The starting design was a 92-residue minibinder modeled against a Rho-binding antiterminator from Cytophagales, or possibly a single domain of that protein. All structures and binding outcomes described here were computed, not measured.

Target sequence: MYMTTSAYTPISCTFHGYLESWMKQQQACKIRYRQDDGSSVQVSSRIIDLFSWQGAEYLLMEKGQLIRLERLESVNDTSSLGLEI

Starting binder sequence: MKLIKLSFEEFLALLPANIVDFRAEVKEPGDKTFYAEIREVENEDGEIFYYFQMYRLYDDGSYERYGKIYLDDDEEEAREMFDDRVERVENQ

The binder's second strand lay along the target, with the backbone of E42 hydrogen-bonded to target G64 and L66. V41, Y51, I69 and L71 covered a largely hydrophobic surface formed by target F51, W53, L60 and L66. Around it, E44 and D45 paired with target R71, and R65 with target D49. Each trial modified the baseline, meaning the best design up to that point. Residues belong to the binder unless marked as the target's.

Trial 1 combined D45N and R65L. Predicted binding after these substitutions was weaker, and the variant could not be placed on the target with confidence. Loop residue D45 had formed a salt bridge with target R71, while R65, in strand 4, had bridged to target D49 and hydrogen-bonded to the backbone of target I48. Neutral side chains cannot form salt bridges, but the cost of each loss was not separable.

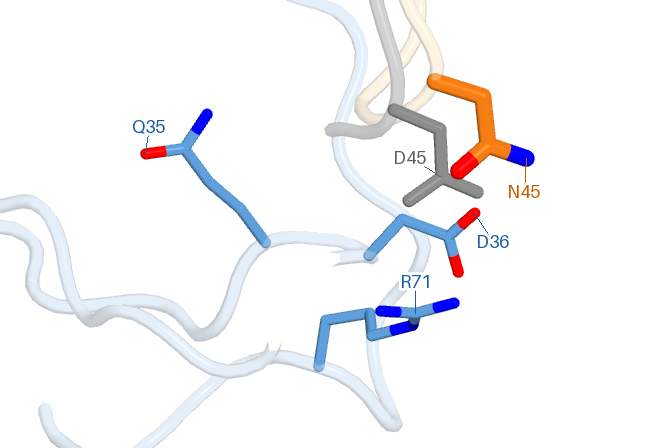
D45N near target Q35, D36 and R71, with the old side chain gray, the new one orange and target residues blue. Dashes in these pictures mark polar contacts in a single prediction; the description keeps to bonds found in a majority of the models.

In trial 2, the R39L and R65K variant was judged likely to bind far less avidly than the baseline. No reliable pose emerged. Leucine could not reproduce the hydrogen bond from R39, in strand 2, to the backbone of target E62. Lysine retained the charge at position 65, but may have lacked the reach to engage target D49 and I48 together.

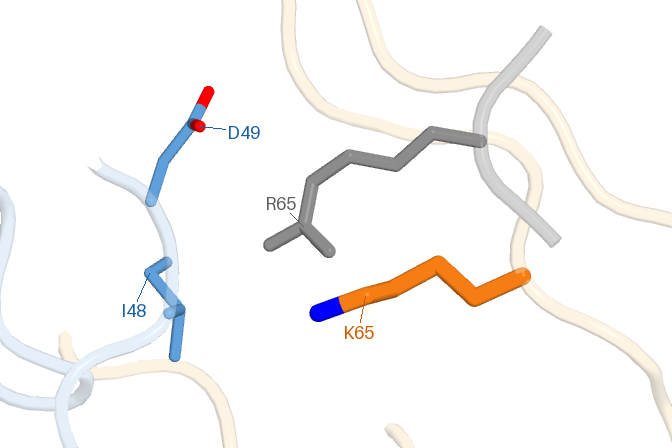
R65K laid onto the earlier pose, beside target I48 and D49.

Trial 3 introduced E64D and I69A, and the modeled complex suggested tighter binding. Position 64, in strand 4, had no stable target contact with either acid. Loop residue 69 still rested on target F51 as alanine, and L6 gained packing against target Q26. The smaller side chain may have let the binder settle more closely, although neither substitution was tested alone. Both were carried forward.

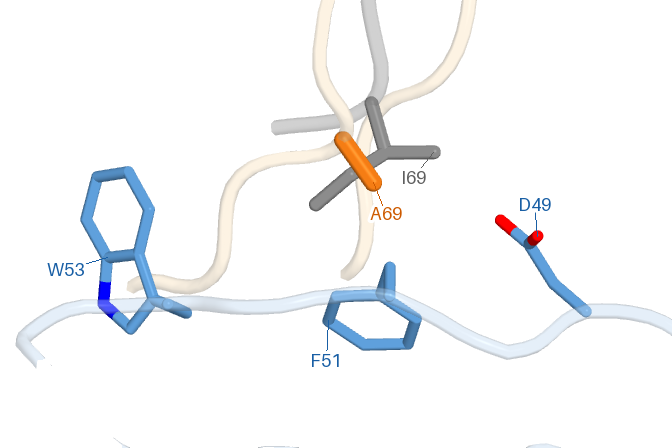
I69A with target D49, F51 and W53.

In trial 4, V41N with A69V was expected to weaken binding greatly. The binder's position became uncertain. V41 had nestled against target L60, G64 and L66, a nonpolar setting in which an amide would probably lack hydrogen-bond partners. Valine added back bulk beside target F51, which may also have contributed.

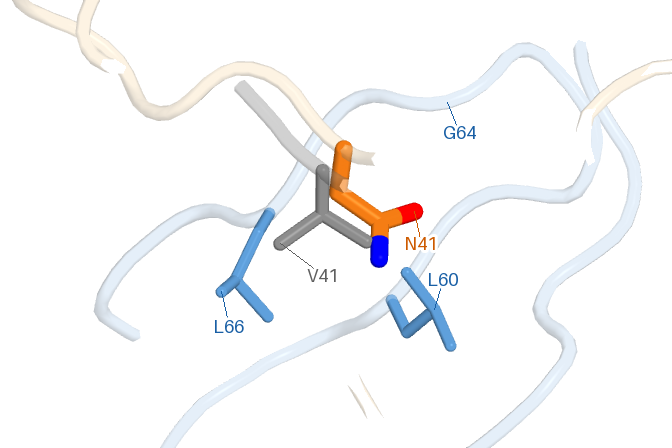
V41N among target L60, G64 and L66.

Introduced together in trial 5, Q53E and R65E gave a severely compromised predicted affinity. There was no dependable pose to inspect. Q53, in strand 3, had grazed target D49, and R65 had been its salt-bridge partner. Placing new acids beside that aspartate presumably turned attraction into repulsion.

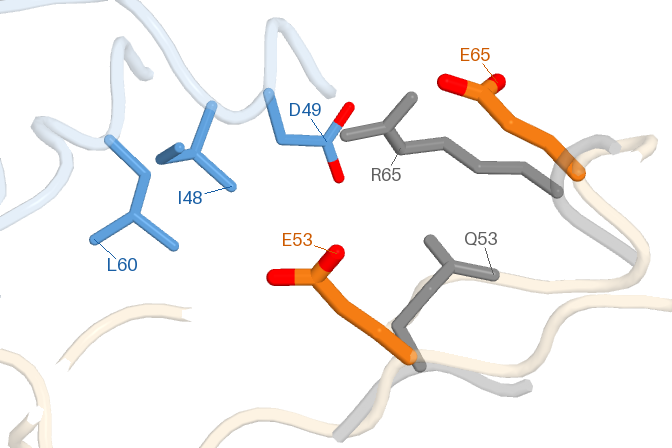
R65E and Q53E laid onto the earlier pose, near target I48, D49 and L60.

For I4K in trial 6, the prediction was that binding held steady. This N-terminal loop residue had only brushed target Q26, whereas lysine packed against it. The added contact brought no evident benefit, and I4 was retained.

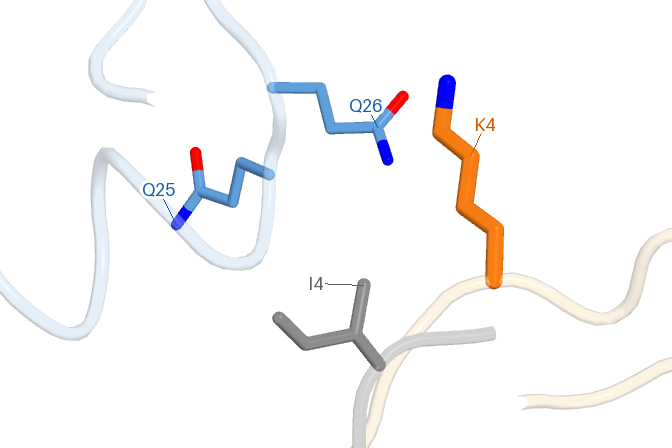
I4K near target Q25 and Q26, with the old binder laid onto the new pose.

Trial 7 combined E42D, N43Y and L71K, after which computed binding was much weaker. No convincing complex formed. L71, in strand 5, had packed against target F51, W53, Y58 and L66, where a charged amine would be costly to bury. In strand 2, aspartate may have disfavored the backbone pairing at position 42, and tyrosine added bulk near target Q65 and L66.

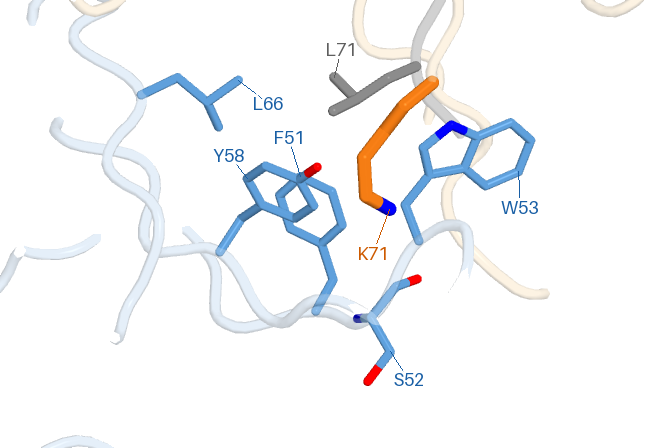
L71K laid onto the earlier pose, with target F51, W53, Y58 and L66.

The E42W and L71M variant of trial 8 was predicted to bind about as well as the baseline. Tryptophan preserved the backbone hydrogen bonds and added packing on target K63, G64 and Q65. Methionine kept the hydrophobic contacts of L71 except that with target Y58. Elsewhere, F49 gained contact with target W53, while D45 lost its salt bridge and E44 its backbone bond to target L66. Gains and losses may have canceled, and neither substitution was adopted.

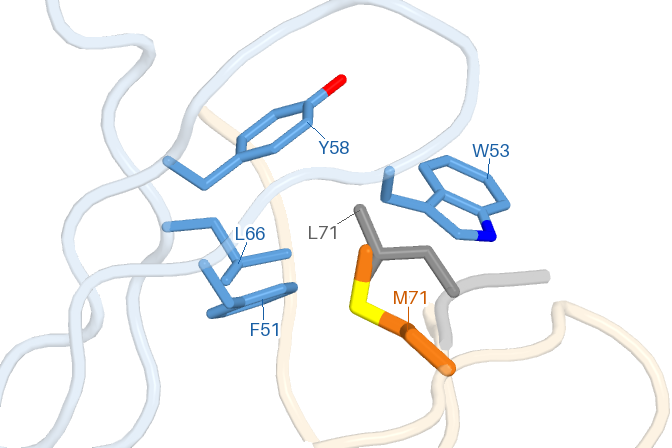
L71M with target F51, W53, Y58 and L66.

In trial 9, modeling suggested that L14V did not appreciably change binding. L14, in the first helix, had made only glancing contact with target Q26, R46, I48 and E62. The shorter valine made no consistent contact, so this leucine apparently contributed little in that pose.

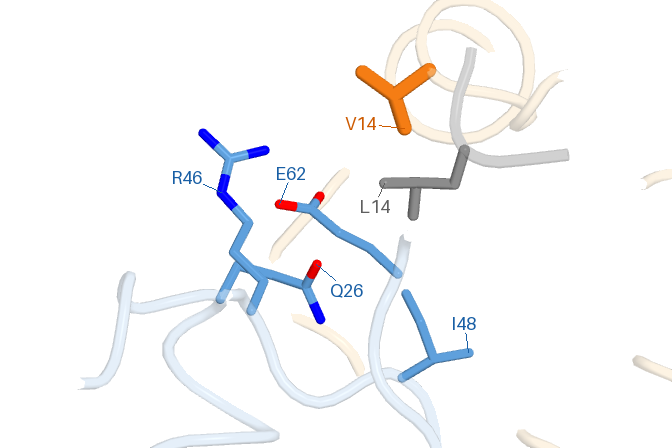
L14V near target Q26, R46, I48 and E62.

In trial 10, V41D with R65A was expected to weaken binding sharply. The variant had no well-defined placement. Aspartate put a charge at the position facing target L60 and L66, and alanine removed the side chain that had paired with target D49. Either could plausibly account for the loss.

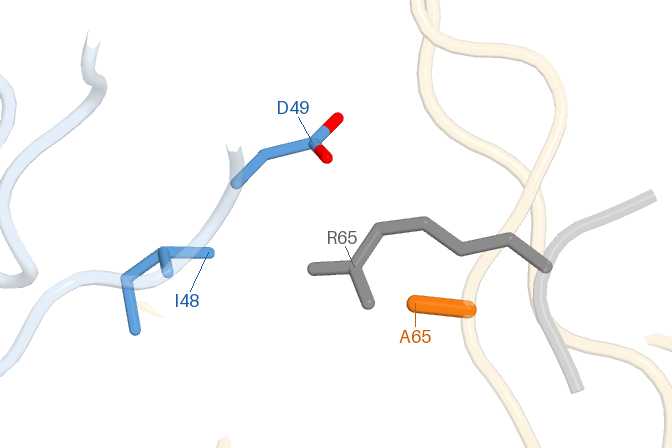
R65A laid onto the earlier pose, beside target I48 and D49.

Trial 11 introduced L6H, E44Y and Y51F, which greatly reduced the predicted affinity. The resulting pose was too uncertain to interpret. Tyrosine could not supply the salt bridge from loop residue E44 to target R71, and phenylalanine lacked the hydroxyl through which Y51 had bonded to target D49. Histidine also altered the residue lying on target Q26, leaving the individual effects unresolved.

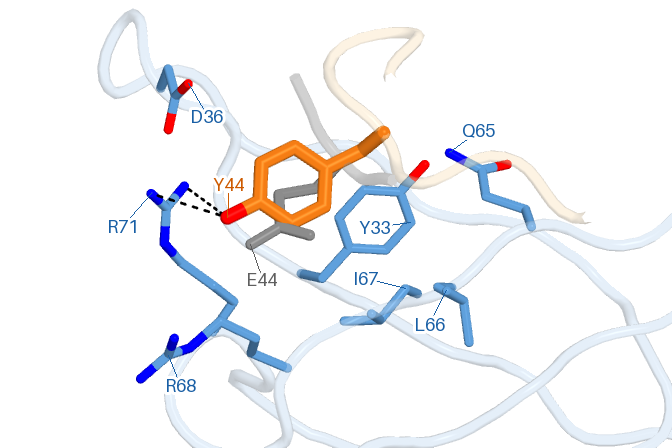
E44Y near target Y33, L66, R68 and R71.

With E44K alone in trial 12, the computed result was that binding deteriorated steeply. Again, no trustworthy pose was obtained. E44 had lain against target Y33 while pairing with target R71. Reversing its charge probably set lysine against that arginine, and this single change was enough to unsettle the modeled interface.

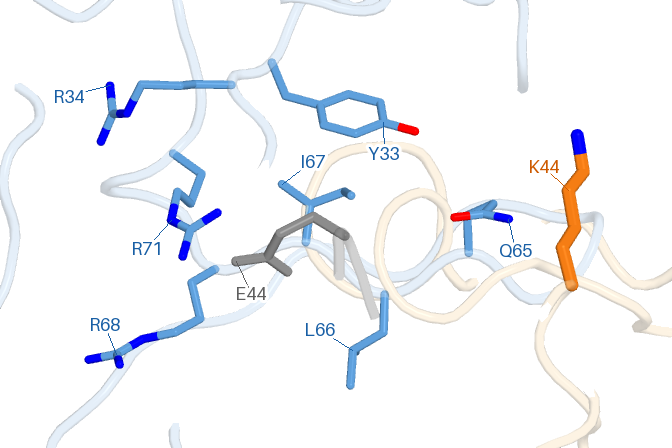
E44K laid onto the earlier pose, near target Y33, R68 and R71.

Trial 13 paired E44D with D45A, and predicted binding was essentially the same. The shorter acid kept the salt bridge to target R71 and packed on target Q35 instead of Y33. Alanine gave up the bridge from position 45, but also removed a negative charge from beside target D36. An acid at position 44 thus appeared sufficient for this loop. The baseline was unchanged.

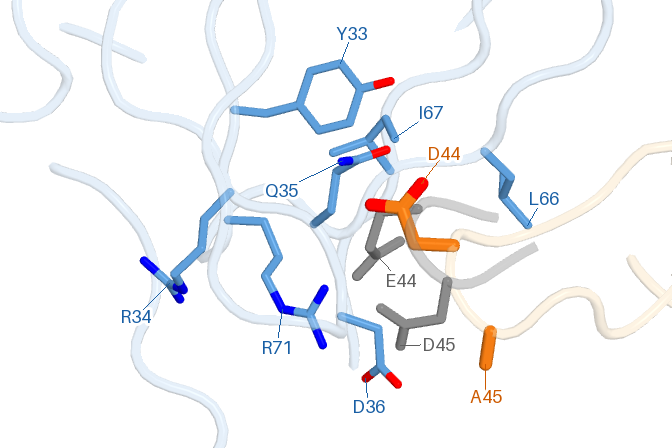
E44D and D45A near target Y33, Q35, D36 and R71.

The L14Y variant of trial 14 was judged likely to bind about as avidly as the baseline. Tyrosine packed against target R46 and hydrogen-bonded to it, and Y63 formed a hydrogen bond to target Q26. These additions yielded no clear gain, so leucine remained.

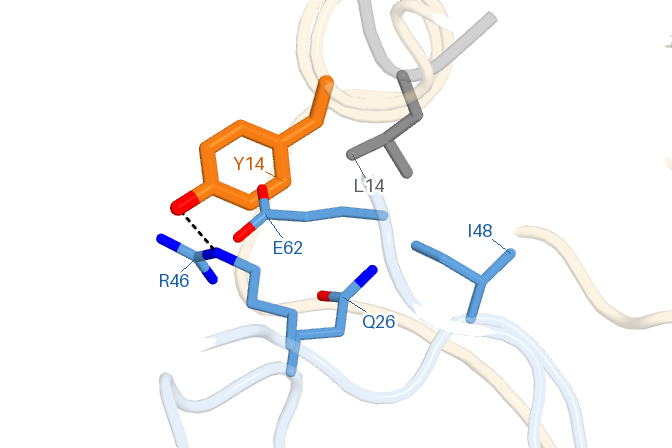
L14Y with target Q26, R46, I48 and E62.

In trial 15, the modeled complex suggested that Y51H tightened binding greatly. Like tyrosine, histidine at this strand 3 position hydrogen-bonded to target D49 and packed on target D49, F51 and L60, so its own contacts did not explain the gain. Elsewhere, L6 acquired a backbone hydrogen bond to target Q26 and packing on target R46, and L14 met target E62. The smaller ring may have allowed a closer overall fit. Y51H entered the baseline.

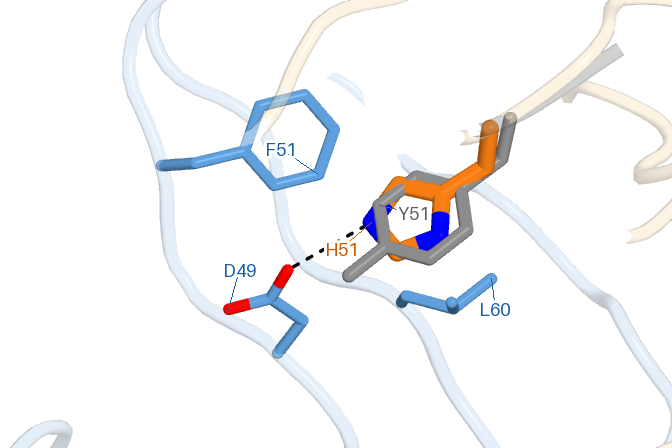
Y51H with target D49, F51 and L60.

In trial 16, the combination of L14Y, E44W and D45E was expected to weaken binding substantially. Tryptophan lay against target Y58 and R68, and neither it nor E45 paired with target R71, while E45 remained near the like charge of target D36. L14 had by then come to pack on target I48 and E62, but tyrosine only skimmed target R46. F11, L15 and P16 also lost their packing, suggesting that the helix had pulled away.

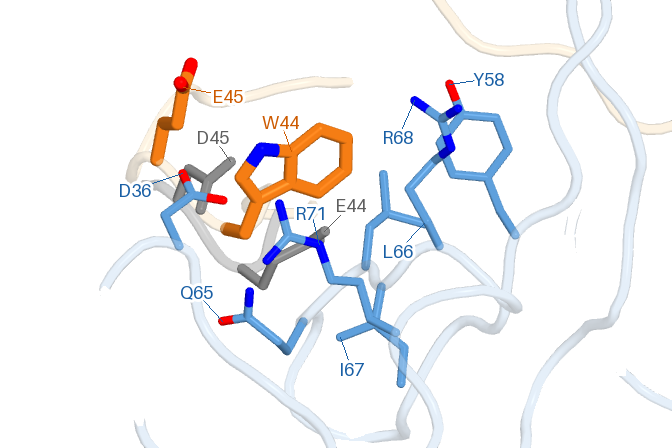
E44W and D45E near target D36, Y58, R68 and R71.

Introduced together in trial 17, K2R, L3F and Q53R gave an improved predicted affinity. Positions 2 and 3 had previously made no lasting contact. F3 now packed on target M23, K24 and Q26, whereas R2 made only slight contact with target K24. R53 formed a salt bridge with target D49, although R65 lost its hydrogen bond to target I48. The backbones of M1 and K5 bonded to target K24 and Q26, respectively, and D64 paired with target K24. The N-terminal packing and added charge pairing were both plausible contributors, and all three substitutions were carried forward.

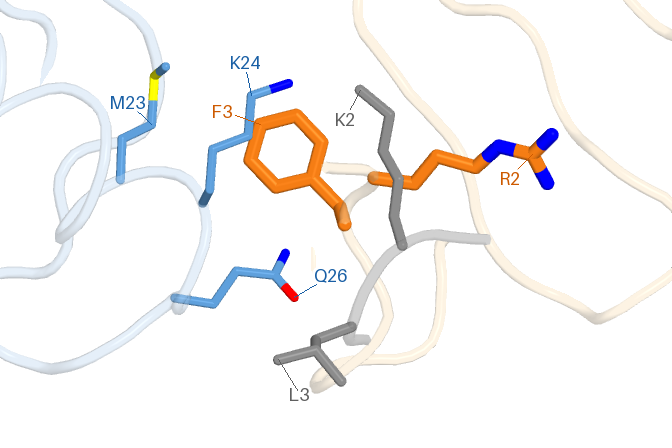
L3F and K2R near target M23, K24 and Q26, with the old binder laid onto the new pose.

For E44R, R53E and A69F in trial 18, the prediction was that binding deteriorated markedly. The variant could not be positioned reliably. The charge reversals would have placed arginine by target R71 and glutamate by target D49, replacing salt bridges with likely repulsion. Phenylalanine may additionally have crowded target F51.

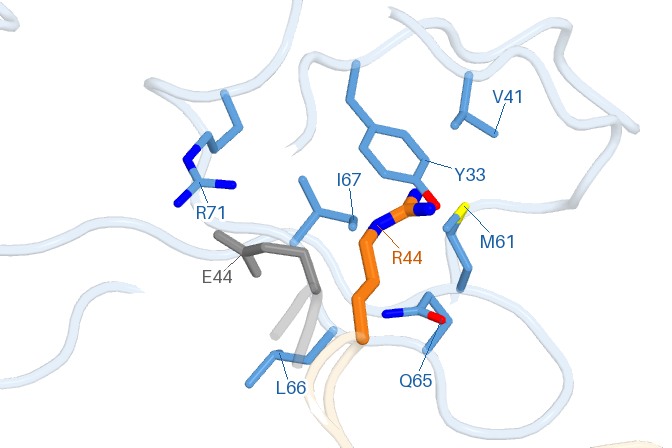
E44R laid onto the earlier pose, near target Y33, L66 and R71.

Trial 19 combined L15F, N43S and D45R, and computed binding was about the same. In the loop after the first helix, F15 stayed on target L60 but exchanged target I48 for G64. S43 kept the backbone hydrogen bond to target Q65 while losing packing on target L66. R45 formed a salt bridge with target D36 but lay near target R71, mirroring the mixed charge environment of D45. None of these substitutions was retained.

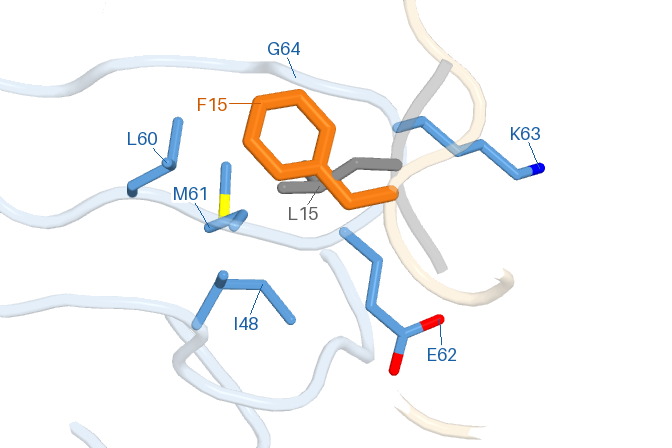
L15F with target I48, L60 and G64.

The best design overall was that of trial 17, which carried K2R, L3F, Y51H, Q53R, E64D and I69A. It had a confidently modeled interface and was predicted to bind far more strongly than the starting design.

Final binder sequence: MRFIKLSFEEFLALLPANIVDFRAEVKEPGDKTFYAEIREVENEDGEIFYHFRMYRLYDDGSYDRYGKAYLDDDEEEAREMFDDRVERVENQ

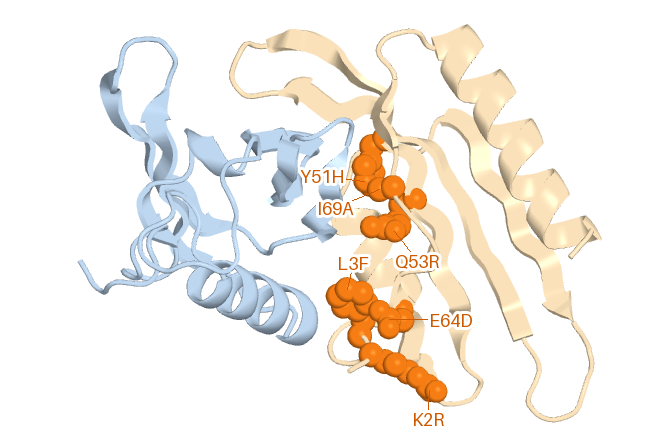
The final complex, with the target pale blue, the binder pale orange and side chains that differ from the start as orange spheres.

Taken together, the predictions favored a binder that paired its backbone with target G64 and L66 and covered target F51, W53, L60 and L66 with nonpolar side chains. Valine suited position 41, and leucine or methionine suited position 71. Histidine at position 51 gave the only gain attributable to a single substitution. Alanine at position 69 and phenylalanine at position 3, the latter against target M23, K24 and Q26, were favored as parts of combinations.

The preferred charges complemented those of the target: an acid at position 44 for target R71, and arginines at positions 53 and 65 for target D49. Position 45, lying between opposite charges, was more permissive, and extra contacts at positions 4 and 14 brought no predicted benefit on their own. The clearest feature to avoid was a positive charge at position 44. The predictions also argued against aromatics there, polar or charged residues at positions 41 and 71, acids facing target D49, and replacement of R65, although those changes were tested only alongside others.